# Designing a minibinder against an asparagine synthetase domain-containing protein

The target is an asparagine synthetase domain-containing protein from Nitrososphaerota.

Target sequence: MWVHEITASLYDLKQALYDTVSENVPESQIAVAFSGGVDSSLLAKICQDLGKKLVLITVGFPGSHDIRFAKGLAFKMGIEHSIFEIDYSDFQENLRRVRQAMKCENTSHIENCIAYFYISKLTMQNGLSIVVSANGCDELFCGYDGYRMAYGGGESAIVKLMDEKIANELALVEEIAKVAEQFGVLVKQPFLSHKFVEFAKTIPIDQKIKGSYDMTRKHLLRQVALSIGVPTESAMKPKKALQYGSLIHKYFKK

Starting binder sequence: MKVKLKVKGKEVTVEIPKIYTYDEAHKFMSNLAKEGVNLDDVDEEDFEKFIYAISKNFKRYIR

Structure prediction before any mutation:
């Protein structure tokens, strides 16, 4: 009985993931924003399985974890990969441009928007106008470390935090869109579609987070990733706290 | 498999067990956190070594 319930939930989430990508990303040639974490690798694998011709896009400063990790994964997955190494002198000028396009003072939003500035630029340079991102997975599957902190407050505390995180992410998506439009690029977030968000909220919390010491989180999502052939080093990669992957946070001072 | 990690500048040796199921991987990582090994405090190079070591021990027992 318990094994059958887990299997059924796995199939339901798997189907919902493929459906939301198929429904929201009809384009046959796309870029995918790719860090090599479970979310972006899952998205890339689904797009590949749907028969899309895709280019994985990774941005960061030279020596960044995201670039090294993503290179290994893109090779293992057999998917074309394009990398943008950020120049510090260019970064400060482009950061000013991004800040002028935004109305938000949220540091996390600004850091995401400068990342999508470079992602969109590289997408355009690859002759593409569509880039797809895995935004929403951390919100919906309790990926953020803050969910561990909220766990002691029970299911209601987790749901409250999730609703706050979803609202914040939807606001960020609108700012990302403004930045990307400068390059004639549309950024799509299939995992933030209303239909998928409502489905993901029906998944029991214990399939997302299992305790205050849960360093893995996103359990059902990771299990789907493994089941469809996402490499284990990506599917099992712990969520490291916020600031280090691309080195953008490090160079963001001012 | 044994992996040396620098955690807040202090070297810790972690033994990664044979991992046959997803739940075993999760429990191993949860137990590390309970023992005070916070992956957020591991430097980036050692974090990468840890990820690959988990992958090797996990993938070794999946068919």

All structures and binding effects described here are computed rather than measured.

## The start of helix 2 and the end of helix 1

Trial 1 changes the binder's Phe47 to His, which is computed to be negative for binding against the baseline (the best design so far, initially the starting one). In helix 2, Phe47 rests against target His65, Lys237, Pro238 and Lys240. Histidine keeps no steady contact, suggesting that it is too polar for this site.

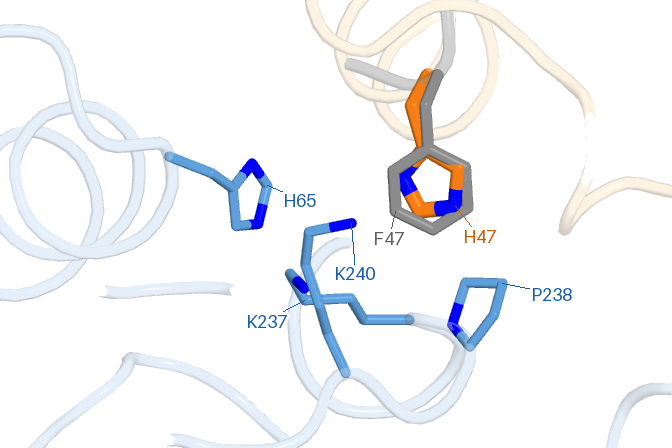
Phe47 to His, with the old side chain gray, the new one orange and target His65, Lys237, Pro238 and Lys240 blue. In every panel, a dashed line is a polar contact in that particular model; the text counts only contacts that most of the models share.

Trial 2 changes Ala33 to Asp, and with this mutation the binder is predicted to bind more loosely. Ala33, in helix 1, sits against target Tyr213 and Met215. Aspartate loses both contacts, and binder Ser30 and Lys34 also release Tyr213. A carboxylate probably suits this largely nonpolar patch poorly.

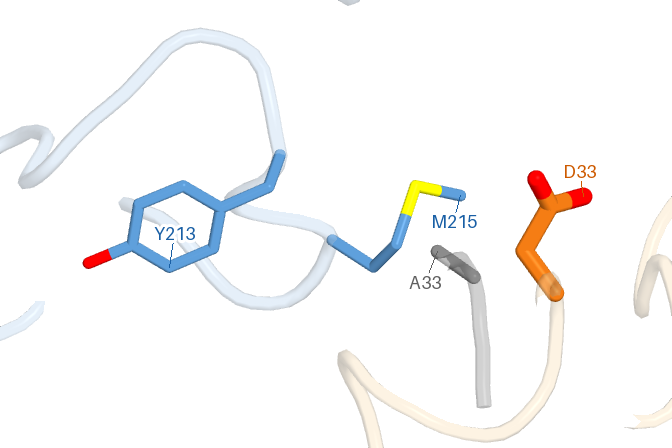
Ala33 to Asp beside target Tyr213 and Met215.

If Lys34 is changed to Tyr and Asp43 to Gln, as in trial 3, the binder is expected to bind equally well. Tyrosine lies against target Tyr213 as lysine does, and loop position 43 makes no steady contact in either form. The baseline stays.

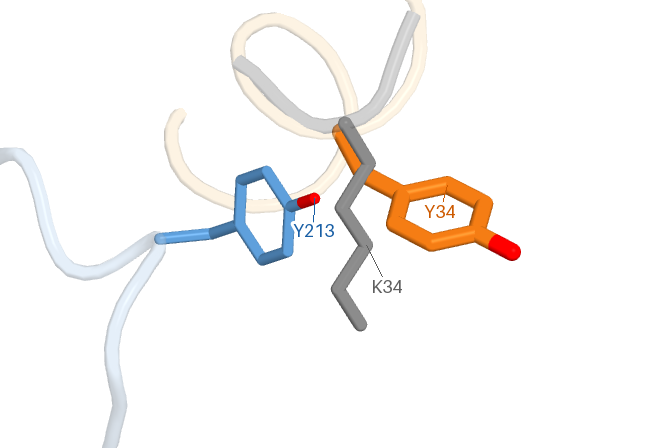
Lys34 to Tyr beside target Tyr213.

Trial 4 changes Glu44 to Asp, and one would expect this variant to bind more tightly than the baseline. The shorter side chain, in helix 2, still touches target His65 but trades a hydrogen bond to that residue's backbone for a salt bridge with target Lys240. Better placement of the same charge plausibly explains the gain. Asp44 joins the baseline.

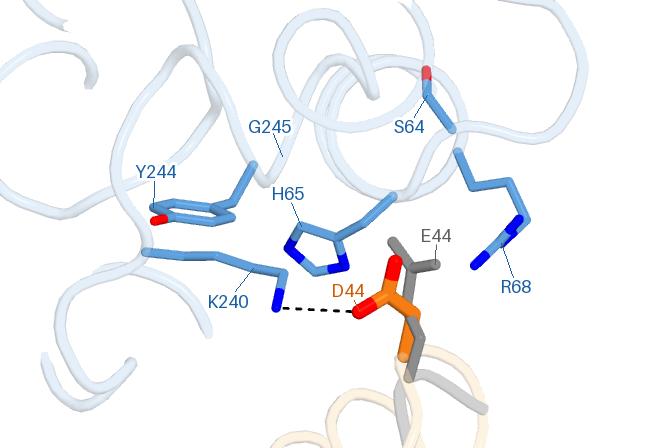
Glu44 to Asp among target residues including His65, Arg68 and Lys240.

## The helix faces and the loop after helix 2

In trial 5, Lys34 to Ala with Glu48 to Met yields a predicted looser binder. Alanine loses contact with target Tyr213. In helix 2, Glu48 hydrogen-bonds to target His65 and forms a salt bridge with target Arg68, whereas methionine only packs against these two and Phe69. The lost polar bonds may matter, but neither mutation is tested alone.

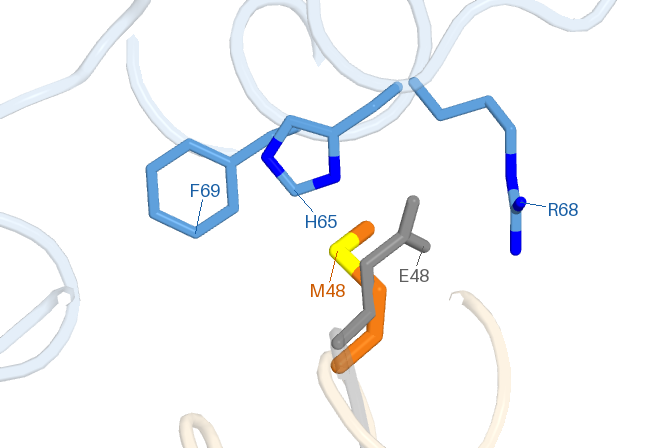
Glu48 to Met beside target His65, Arg68 and Phe69.

Trial 6 pairs Met29 to Ile with Phe58 to His, and the computed effect on binding is negative. Position 29, in helix 1, only grazes the target in either form. At loop position 58, both rings touch target Thr232. These contacts do not explain the loss.

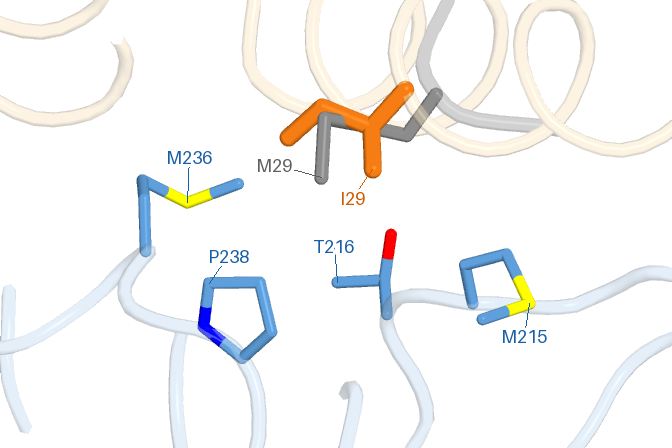
Met29 to Ile near target Met215, Thr216, Met236 and Pro238.

Once trial 7 changes Tyr22 to Gln and Ile51 to Val, the binder is predicted to hold the target more loosely. Tyr22, in helix 1, hydrogen-bonds to target His219 and nestles against it, Arg222, Gln223 and Met236; glutamine touches only target Leu226. In helix 2, valine keeps target Phe69 but loses Glu233, Lys237 and Pro238. Reduced packing at either site could be responsible.

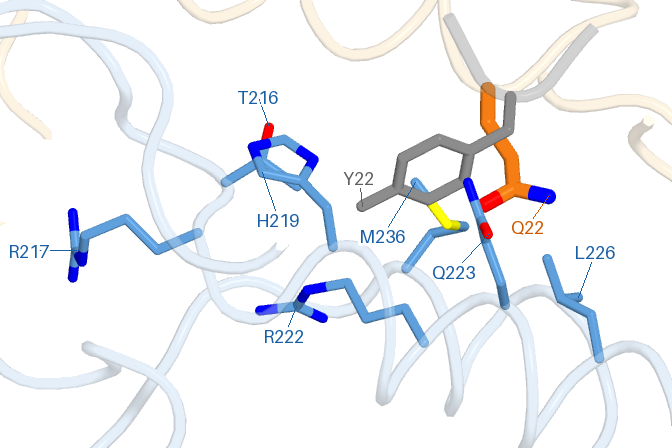
Tyr22 to Gln among target residues including His219, Arg222, Gln223, Leu226 and Met236.

If Phe47 is changed to Leu and Phe58 to Trp, as in trial 8, the binder is expected to bind better. Leucine retains only target Pro238, while the larger tryptophan adds target Leu226 and Met236 to the Thr232 contact. Binder loop residues Asn38 and Leu39 also settle against target Met215. The added nonpolar packing may explain the gain, although the credit belongs to the pair. Both mutations join the baseline.

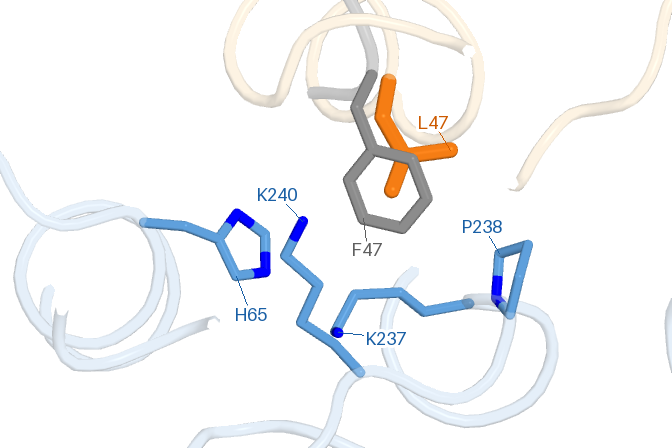
Phe47 to Leu beside target His65, Lys237, Pro238 and Lys240.

Trial 9 combines Tyr22 to Val with Trp58 to Tyr, and one would expect far weaker binding than the baseline's. The complex cannot be modelled reliably, so the new contacts are unknown. Both mutations shrink side chains that meet at target Met236, which may undermine that region.

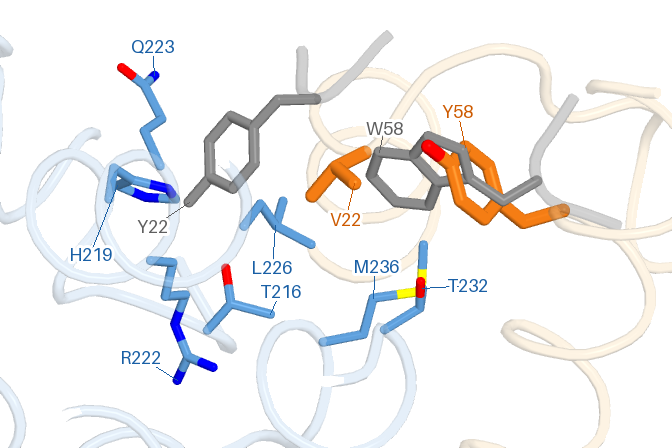
Tyr22 to Val and Trp58 to Tyr, with target residues including His219, Leu226, Thr232 and Met236.

In trial 10, His26 to Tyr yields a binder predicted to match the baseline. Both rings reach from helix 1 to target Asp214 and His219. Tyrosine gives up a hydrogen bond to target Thr216 and gains contact with target Lys210, apparently an even exchange. His26 stays.

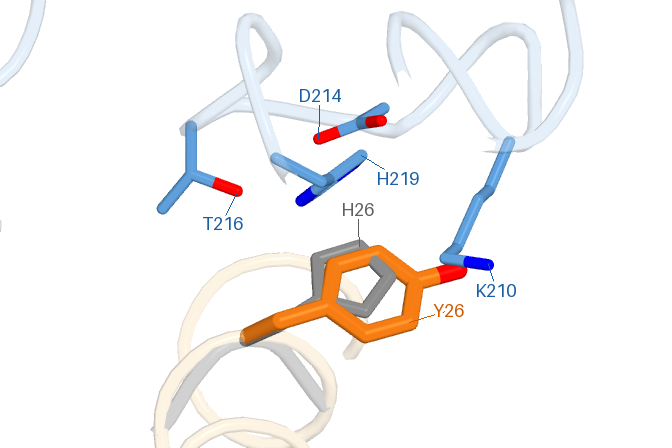
His26 to Tyr beside target Lys210, Asp214, Thr216 and His219.

## Helix 2 opposite target Arg68 and Phe69

Trial 11 changes Glu48 to Tyr, which is computed to be strongly negative for binding. The ring lies against target Arg68 and Phe69, but the salt bridge to Arg68 disappears, and binder positions 44 and 48 both lose target His65. As with methionine, a larger, less polar side chain seems a poor substitute here.

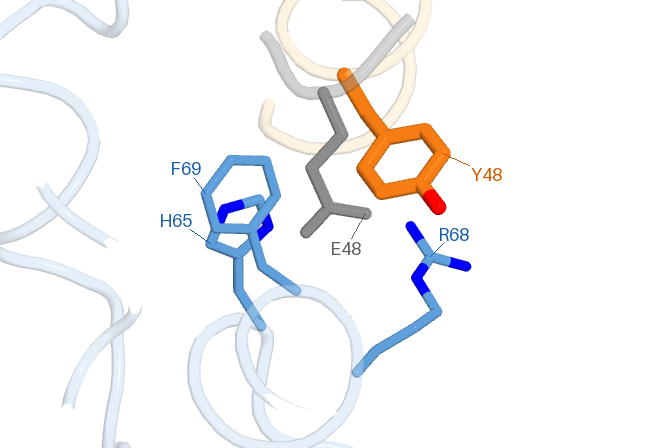
Glu48 to Tyr beside target His65, Arg68 and Phe69.

Once trial 12 changes Glu45 to Asn and Ile51 to Leu, predicted binding loosens. Asn45 hydrogen-bonds to target Arg68, which glutamate only brushes. Leucine keeps target Phe69, Glu233 and Lys237 but loses Met236. Isoleucine's branching may fit better, although the pairing leaves this uncertain.

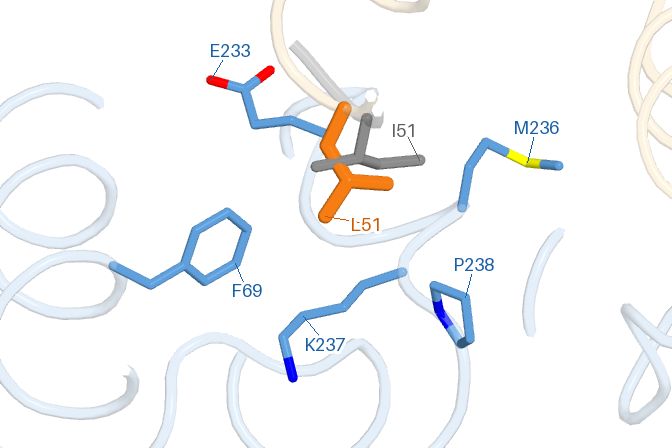
Ile51 to Leu among target Phe69, Glu233, Met236, Lys237 and Pro238.

## The connecting loop and its flanking helices

If Ala33 is changed to Leu and Lys34 to Asp, as in trial 13, the binder is expected to bind about as well. Leucine preserves the contacts with target Tyr213 and Met215, while aspartate lets go of Tyr213. Position 33 apparently has room for a larger nonpolar group. Neither mutation is kept.

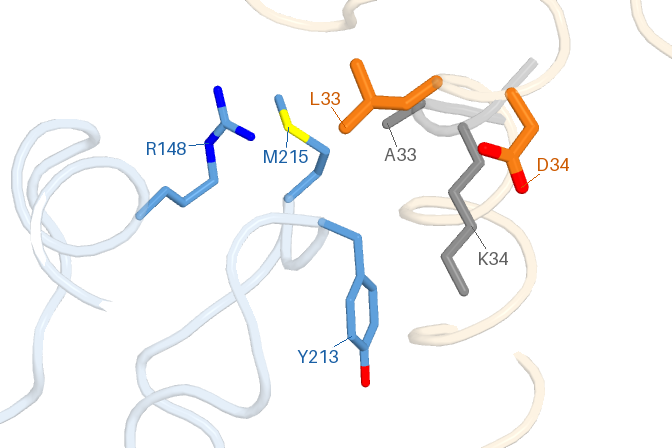
Ala33 to Leu and Lys34 to Asp near target Arg148, Tyr213 and Met215.

Trial 14 changes Glu45 to Gln, and one would expect binding about as tight as the baseline's. Glutamine rests against target Arg68, which glutamate hardly reaches, so the negative charge seems to contribute little. Glu45 stays.

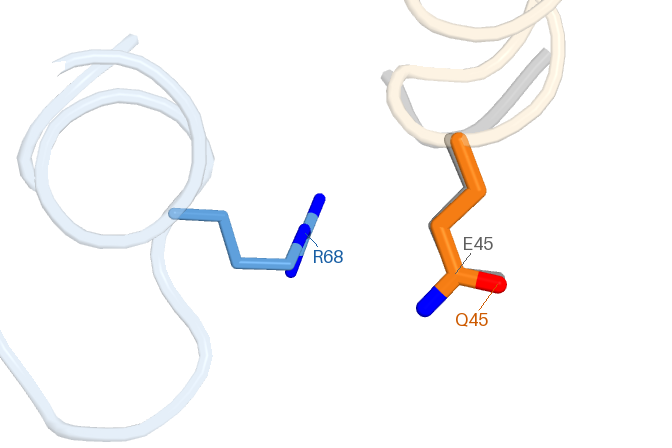
Glu45 to Gln beside target Arg68.

In trial 15, Ala33 to Arg with Asp44 to Asn yields a binder predicted to be far looser. Arginine still touches target Tyr213 and Met215 but brings its positive charge near target Arg148. Asparagine reduces the salt bridge with target Lys240 to a hydrogen bond, and binder Asn38 and Leu39 lose their packing. Either charge change could contribute.

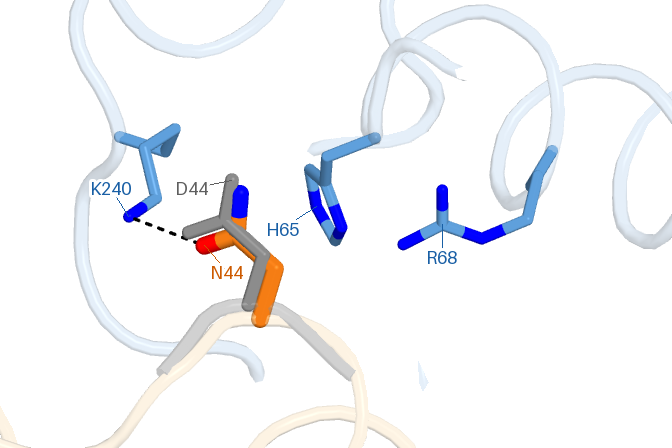
Asp44 to Asn beside target His65, Arg68 and Lys240.

Trial 16 pairs Tyr22 to Phe with Glu45 to Asp, and the computed effect on binding is strongly negative. Phenylalanine preserves the ring's packing but lacks the hydroxyl that bonds to target His219. Asp45 forms a salt bridge with target Arg68 as binder Glu48 loses its own. The missing hydroxyl is a plausible cause, but the rearranged charges may also count.

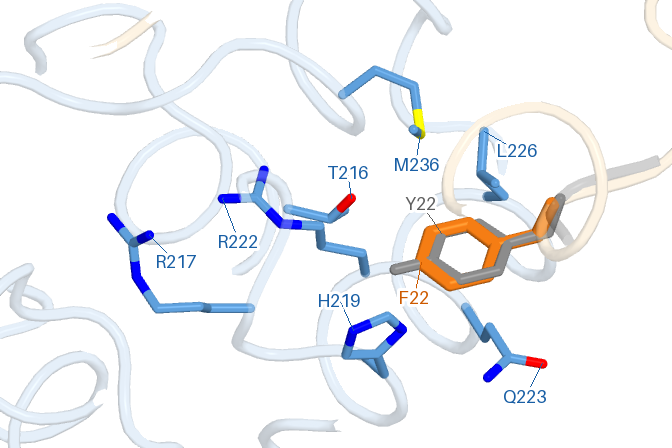
Tyr22 to Phe among target residues including Thr216, His219, Arg222, Gln223 and Met236.

Once trial 17 changes Asp40 to Asn and Glu48 to Asn, the binder is predicted to bind as before. In the loop, Asn40 replaces a like-charge approach to target Asp145 with a hydrogen bond. Asn48 leaves target His65 and Arg68 and hydrogen-bonds to target Lys237. A gain may offset a loss, or both mutations may be neutral. The baseline stays.

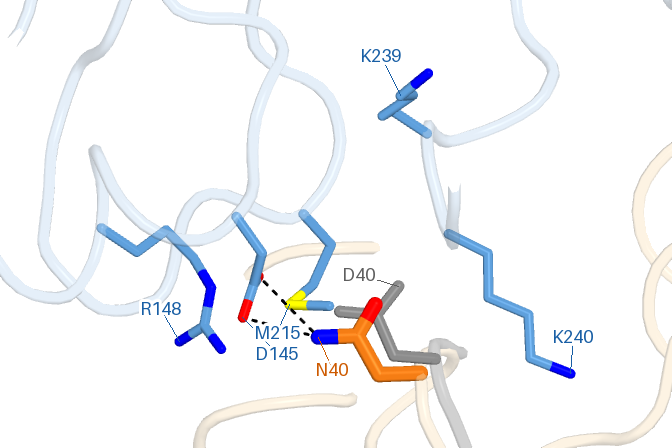
Asp40 to Asn among target residues including Asp145, Arg148 and Met215.

## The whole interface

The best design comes from trial 8 and carries Glu44 to Asp, Phe47 to Leu and Phe58 to Trp. It is predicted to bind far better than the starting binder, and its interface is modelled with confidence.

Final binder sequence: MKVKLKVKGKEVTVEIPKIYTYDEAHKFMSNLAKEGVNLDDVDDEDLEKFIYAISKNWKRYIR

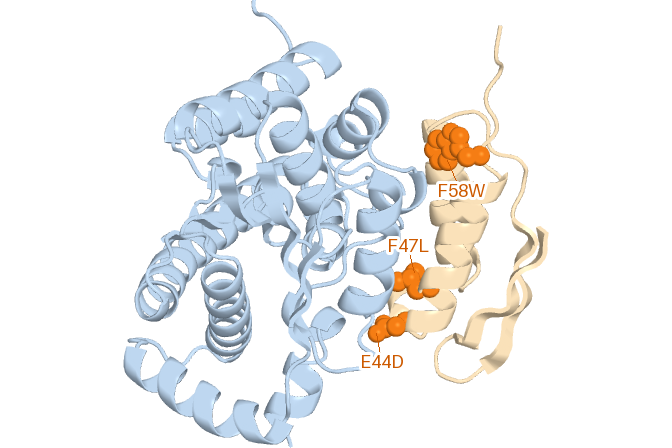
The final complex, with the target pale blue, the binder pale orange and side chains that differ from the start as orange spheres.

The predictions favor large aromatic side chains at two binder positions: Tyr22, hydrogen-bonded to target His219, and Trp58, spanning target Leu226, Thr232 and Met236. On helix 2 they favor Asp44, a short acid paired with target Lys240, and the nonpolar Leu47 and Ile51. Binder position 48 appears to want a polar hydrogen-bonding group, such as glutamate or, alongside Asn40, asparagine. Position 33 suits alanine or leucine against target Tyr213 and Met215, while binder positions 26, 34, 43 and 45 tolerate some change.

The clearest changes to avoid, each predicted to weaken binding alone, are aspartate at 33, histidine at 47 and tyrosine at 48. Paired trials also argue, less directly, against replacing Tyr22 or Ile51, neutralizing Asp44, or placing arginine at 33, methionine at 48, or histidine or tyrosine at 58.